Reshaping a minibinder against ketohydroxyglutarate aldolase

The binder covers a patch of Methylobacterium ketohydroxyglutarate aldolase where hydrophobic side chains from a short helical turn and its adjoining strands lie among charged residues, with a loop nearby.

Target sequence: MSEVQVSVSIPDSDRFESTVQAASAIGLKVQDKLDILGVATGSISRSALGKLRDVPGVDSVEVQREVGIPARVR

The 87-residue starting binder: SFLMMATLIELRENFERAGLKRHVKSAELIMRRFARGGRESYRKVERFLKKLRKAAREAEKREPENQNIKRALRNIERAIRYVKALQ

The two are predicted to dock like this:
């Protein structure tokens, strides 16, 4: 079971904070709120990506890397 | 290019010295996006820089004597020109 690091695009500044709160309610663990750019970054379960993309106010969700997968054992 | 990344590094420093933490974080995201390369990334960088310019202009209104904000605005304009040239 994996979490992924994501960038969430929220272009409408008037809806930025409420959209972040809605995303958080479905499981987005917010790391940075970059309101100036209309981007929130954080981690979320891979299985929740579809719901995250469907949050009103979310324009797109970009996956950056998987989170919670341990570094390669040597 | 080398000039673009150097400009973004200065921009981040300008915001750090101005104490504008939100603007620092935004510049850092722009640096990461630029480093990915490619026309799509450069288009996003250009859009982000225009948003950051608006926010920096608002900060300038609140602190019109802050030279670090003035320097940031000059560096944003340079960064926009550089990234347009890469497209």

All structures and binding effects here are predicted by computer, and none is measured. Each mutant is built from and compared with the working design, the best so far, which is initially the starting binder. Target residues are labelled as such, and all others belong to the binder.

Q: If the binder carries R33E/F48N, does its predicted binding get stronger?

A: No, it is predicted to weaken. In helix 2, R33 forms a salt bridge with target E62, which the like-charged E33 cannot. In helix 3, F48 rests against target L37 and V39, while the smaller, polar N48 reaches only the leucine. Either loss could matter.

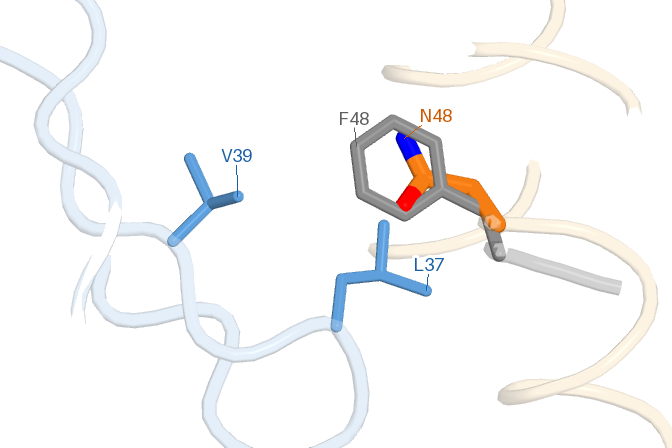
F48N beside target L37 and V39, with the old side chain gray, the new one orange and target residues blue. Throughout, dashed lines are the polar contacts of just the one model drawn; the discussion ignores those that don't recur across predictions.

Q: Is modelled binding impaired by K51A/A55Q?

A: Yes, severely. In helix 3, K51 lies against target L37, whereas A51 only grazes target I36. Q55 keeps alanine's contact with target I36. Losing lysine's long carbon chain, or putting an amide against a hydrophobic residue, may be responsible.

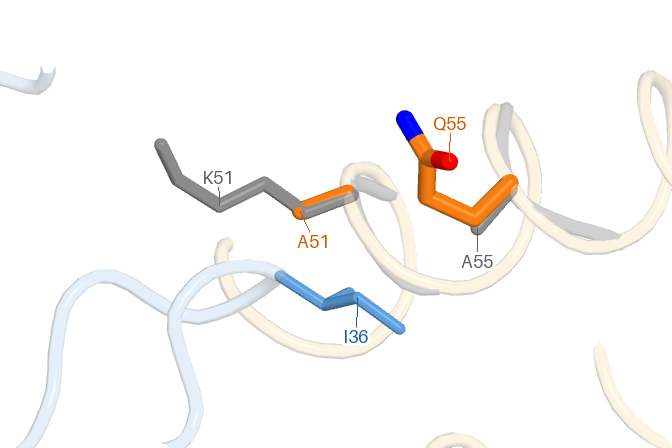
K51A/A55Q beside target I36.

Q: Would you keep K44Q/F48I or drop it?

A: Drop it; predicted binding suffers greatly. The swaps alter K44, which pairs with target E62, and the ring covering target L37 and V39. The mutant cannot be placed reliably, so its new contacts are unknown.

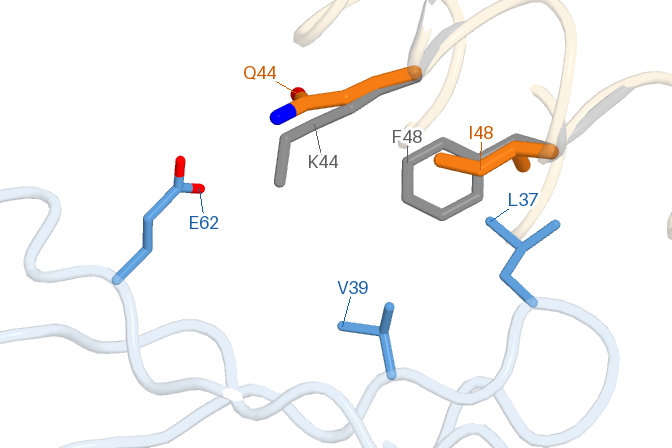
K44Q/F48I with target L37, V39 and E62.

Q: With L29Q/L52R, is binding expected to strengthen?

A: No, it is expected to weaken sharply, and no dependable binding arrangement emerges. L29 nestles among target L34, L37 and V39, while L52 brushes target I36. Polar or charged replacements probably suit this greasy patch poorly.

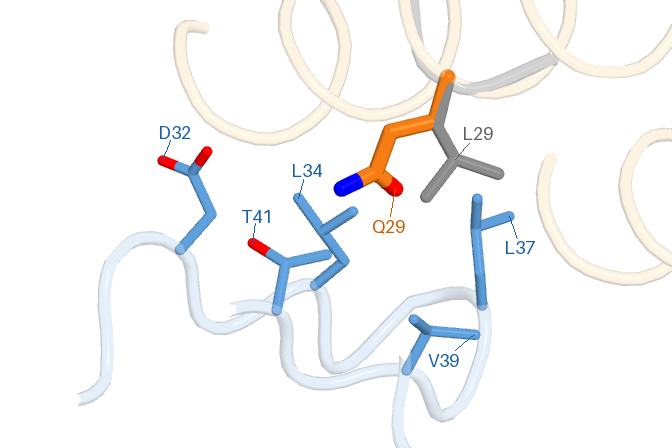
L29Q with target D32, L34, L37, V39 and T41.

Q: Does S26L/R33K impair predicted binding?

A: Yes, badly, and the binder's placement becomes uncertain. The small S26 sits against target L37, where leucine may not fit. Lysine retains the charge that R33 offers target E62, but the two swaps cannot be judged separately.

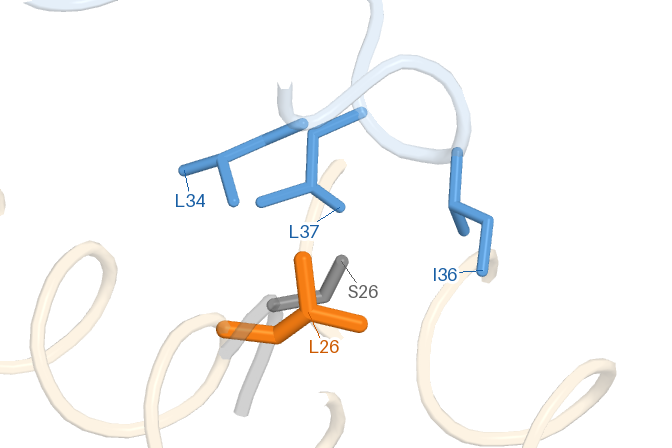
S26L with target L34, I36 and L37.

Q: Is R22Q/K51R one to keep or to drop?

A: Keep it; predicted binding improves, and this becomes the working design. Q22 gives up a salt bridge with target D35. R51 retains lysine's contact with target L37, leans on target I36, and hydrogen-bonds to the backbone of target P11, D35 and I36. Arginine's broad fan of hydrogen-bond donors plausibly helps. In helix 1, I9 and R12 also engage target P70 in the loop.

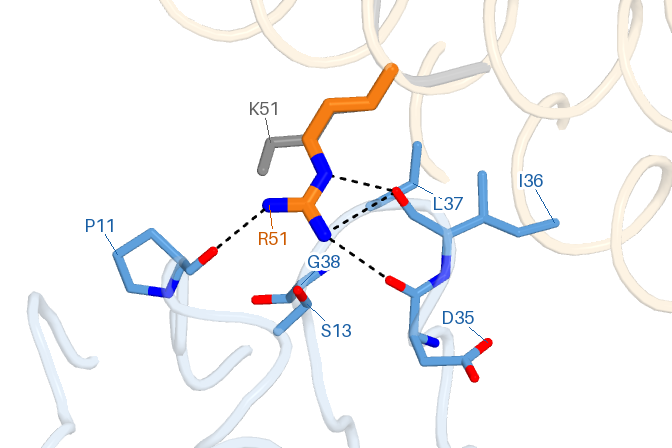
K51R with target P11, S13, D35, I36, L37 and G38.

Q: If the binder also carries V24D/R33Q, does modelled binding get stronger?

A: Yes, it does, and both swaps join the working design. V24 only skims target R72, whereas the negative D24 forms a salt bridge with it. Q33 loses the bridge to target E62, but M5 gains contact with target P70. A better hold on the loop may outweigh that loss.

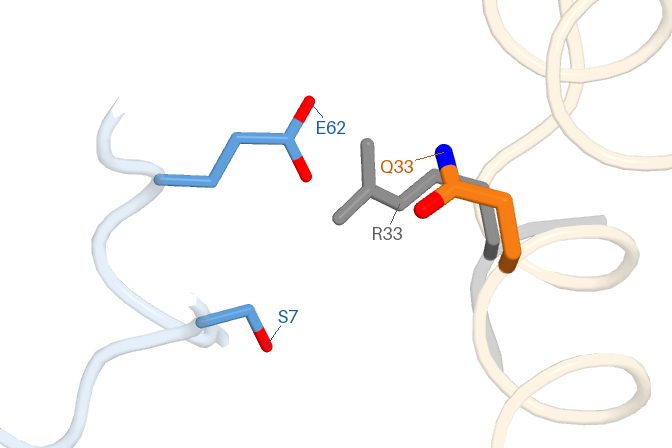
R33Q beside target S7 and E62.

Q: Is computed binding impaired by S26W/Q33N?

A: Yes, greatly. W26 still meets target L37, and N33, like glutamine, hardly reaches target E62. However, the binder shifts and helix 1 lets go of target P70, suggesting that tryptophan is too bulky here.

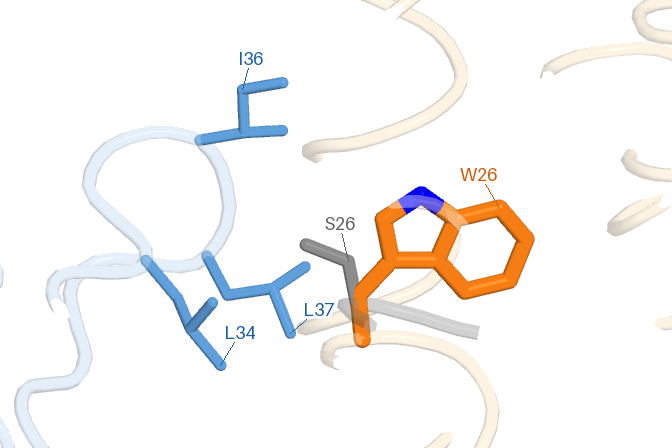
S26W with target L34, I36 and L37.

Q: Would you keep or drop R12K/F48M?

A: Drop it; predicted binding suffers. R12 hydrogen-bonds to the backbone of target P70 and lies along target R72, but K12 holds neither, so charge alone seems insufficient. M48 keeps target L37 and loses target V39.

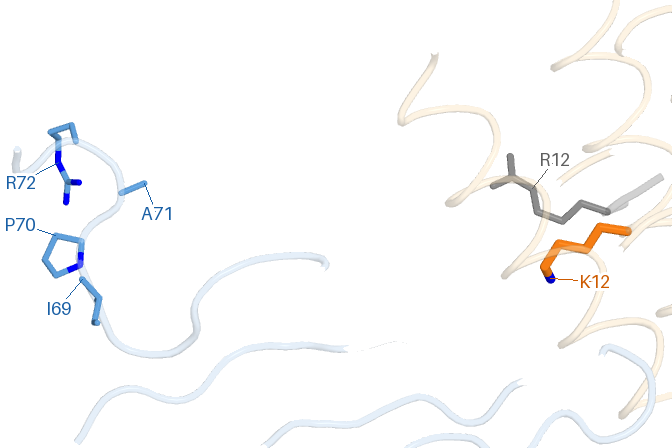
R12K with target I69, P70, A71 and R72.

Q: Does adding I30L/A55I strengthen predicted binding?

A: No, the prediction is much weaker. L30 loses isoleucine's contact with target L37, while I55 stays against target I36. Helix 1 also releases target P70. Both swaps are hydrophobic, so shape is the likelier problem.

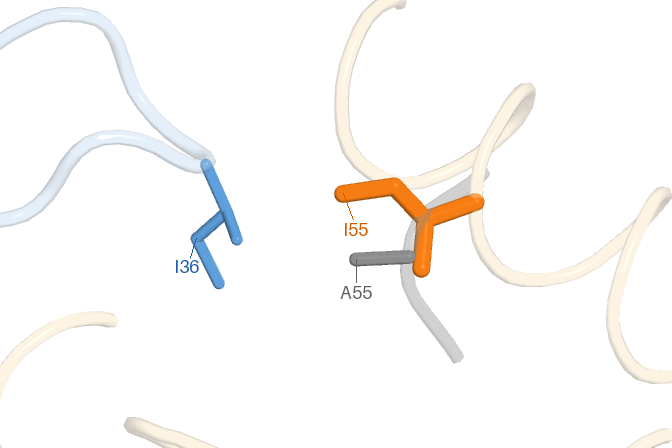
A55I beside target I36.

Q: Does H23W/M31W harm modelled binding?

A: Yes, heavily. In helix 2, W23 keeps histidine's contact with target I36, but W31 loses methionine's with target I69. Q22 also loses hydrogen bonds to the target backbone. The large rings may fit less readily than the side chains they replace.

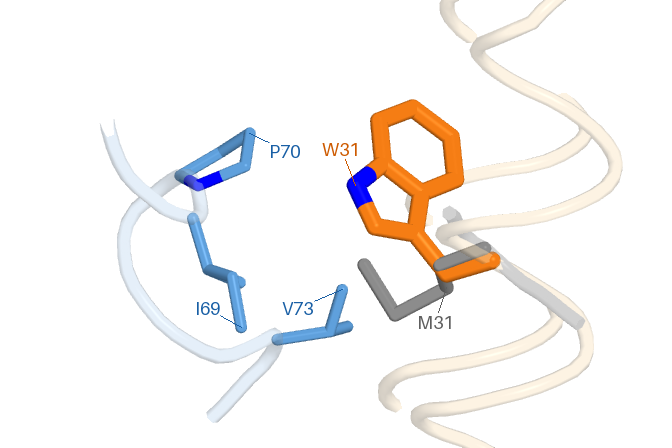
M31W with target I69, P70 and V73.

Q: Should L29R/R51V stay or go?

A: It should go; predicted binding falls steeply, leaving no trustworthy model of the complex. R29 brings charge to a position facing target L34, L37 and V39, and valine's side chain cannot make the hydrogen bonds of R51. Either could be costly.

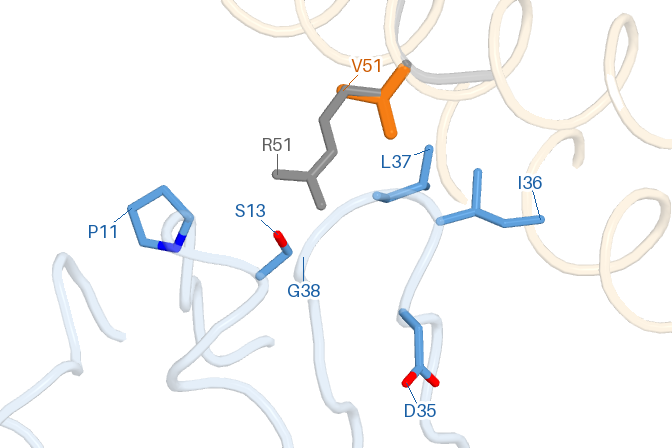
R51V with target P11, S13, D35, I36, L37 and G38.

Q: If the binder carries R12I/L29K, is stronger binding expected?

A: No, far weaker binding is expected, and where the binder sits is unclear. Isoleucine cannot replace arginine's hydrogen bond to target P70, and lysine likely suits the hydrophobic patch around position 29 poorly.

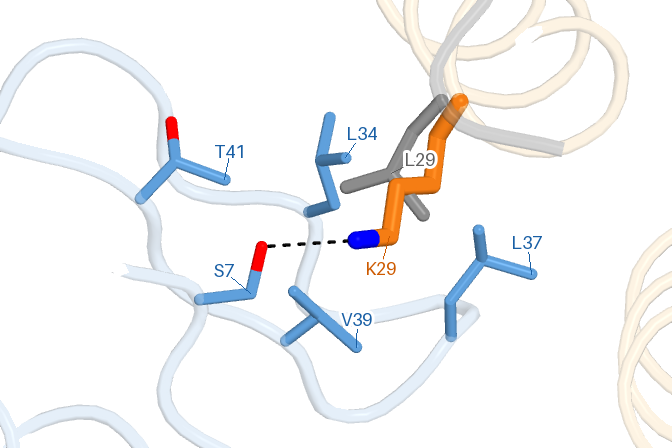
L29K with target S7, L34, L37, V39 and T41.

Q: Is predicted binding impaired by E16Q/M31L?

A: Yes, it is. Neutral Q16 loses the salt bridge to target R72, and branched L31 loses methionine's contact with target I69. Contacts with target P70 vanish too, which points to a looser hold on the loop.

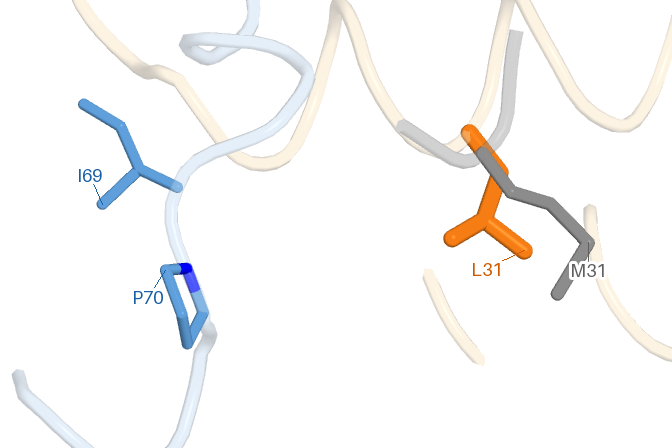
M31L beside target I69 and P70.

Q: Would you keep S26D/K44F or discard it?

A: Discard it; computed binding suffers badly. D26 still touches target L37, placing a charge against a hydrophobic side chain. F44 trades the salt bridge with target E62 for a glancing contact. Both changes look unfavorable.

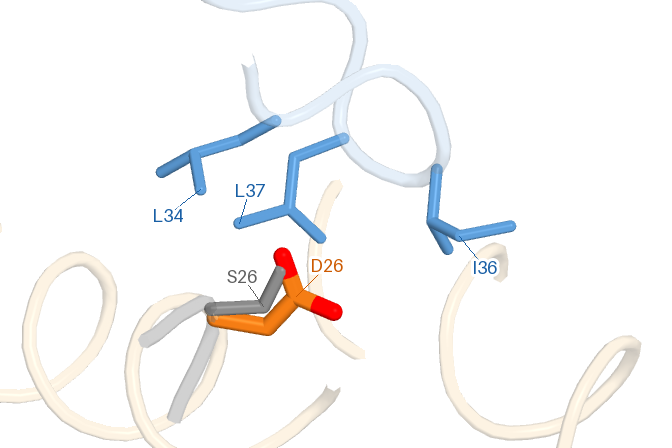
S26D with target L34, I36 and L37.

Q: With Q33Y/L52Y, does modelled binding get stronger?

A: No, it comes out much weaker. Y33 gains a hydrogen bond to target E62, and Y52 reaches target L37 as well as target I36. Yet the binder shifts and helix 1 leaves target P70, so these local gains may come at the expense of overall fit.

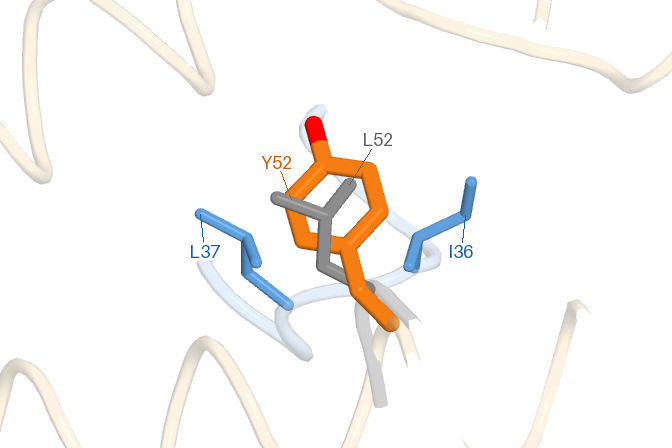
L52Y beside target I36 and L37.

Q: Does E28P/L52Y impair predicted binding?

A: Yes, severely. E28 lies against target I69 and pairs with target R72. Proline does neither and may distort helix 2. Position 52 switches from target I36 to target L37, and contacts with target P70 again disappear.

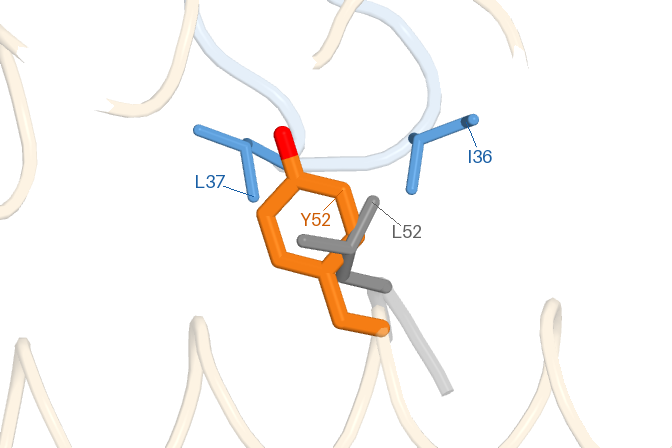
L52Y with target I36 and L37.

Q: Would you keep L29F/F48L or drop it?

A: Keep it; predicted binding improves, making this the working design. F29 retains leucine's contacts with target L34, L37 and V39 and extends to target S7 and T41. L48 keeps target L37 but gives up target V39, while Q33 gains a hydrogen bond to target Q64. The smaller residue at 48 may make room for the ring at 29, though neither swap is tested alone.

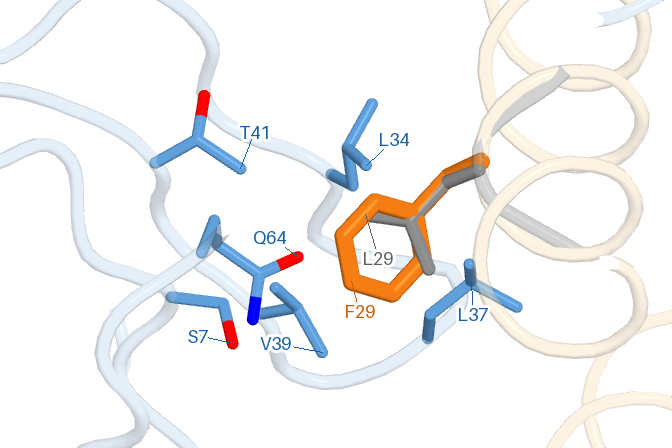
L29F with target S7, L34, L37, V39, T41 and Q64.

The best design overall carries R22Q/V24D/L29F/R33Q/F48L/K51R and is predicted to bind far better than the starting binder.

Its sequence: SFLMMATLIELRENFERAGLKQHDKSAEFIMRQFARGGRESYRKVERLLKRLRKAAREAEKREPENQNIKRALRNIERAIRYVKALQ

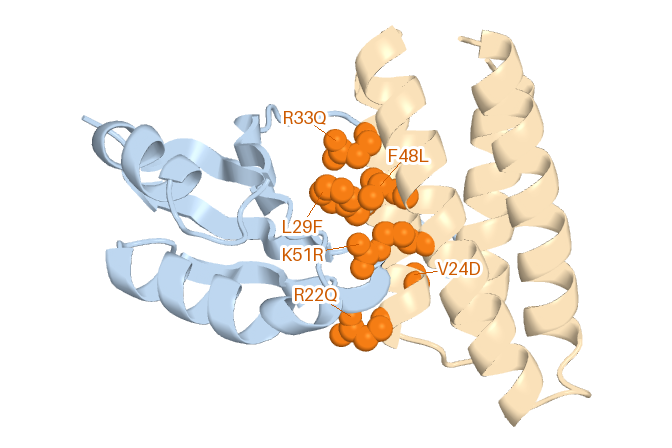
The final complex, with the target pale blue, the binder pale orange and side chains that differ from the start as orange spheres.

Because the swaps come in pairs, the preferences of single positions are inferences. The predictions favor hydrophobic cover for target L34, I36, L37 and V39, with F29 at the center, I30 and L48 alongside, and small residues at 26 and 55. Around this patch, they favor R51 bonding to the target backbone, with K25 and K44 pairing with target D32 and E62. Neutral glutamine serves at 22 and 33.

They also favor holding the target's loop. Acidic E16, D24 and E28 surround target R72, flexible M31 meets target I69, and M5, I9 and R12 engage target P70. The changes to avoid, by these predictions, are polar or charged residues at 29, proline at 28, and added bulk at 26, 52 or 55, which repeatedly accompanies lost contact with the loop.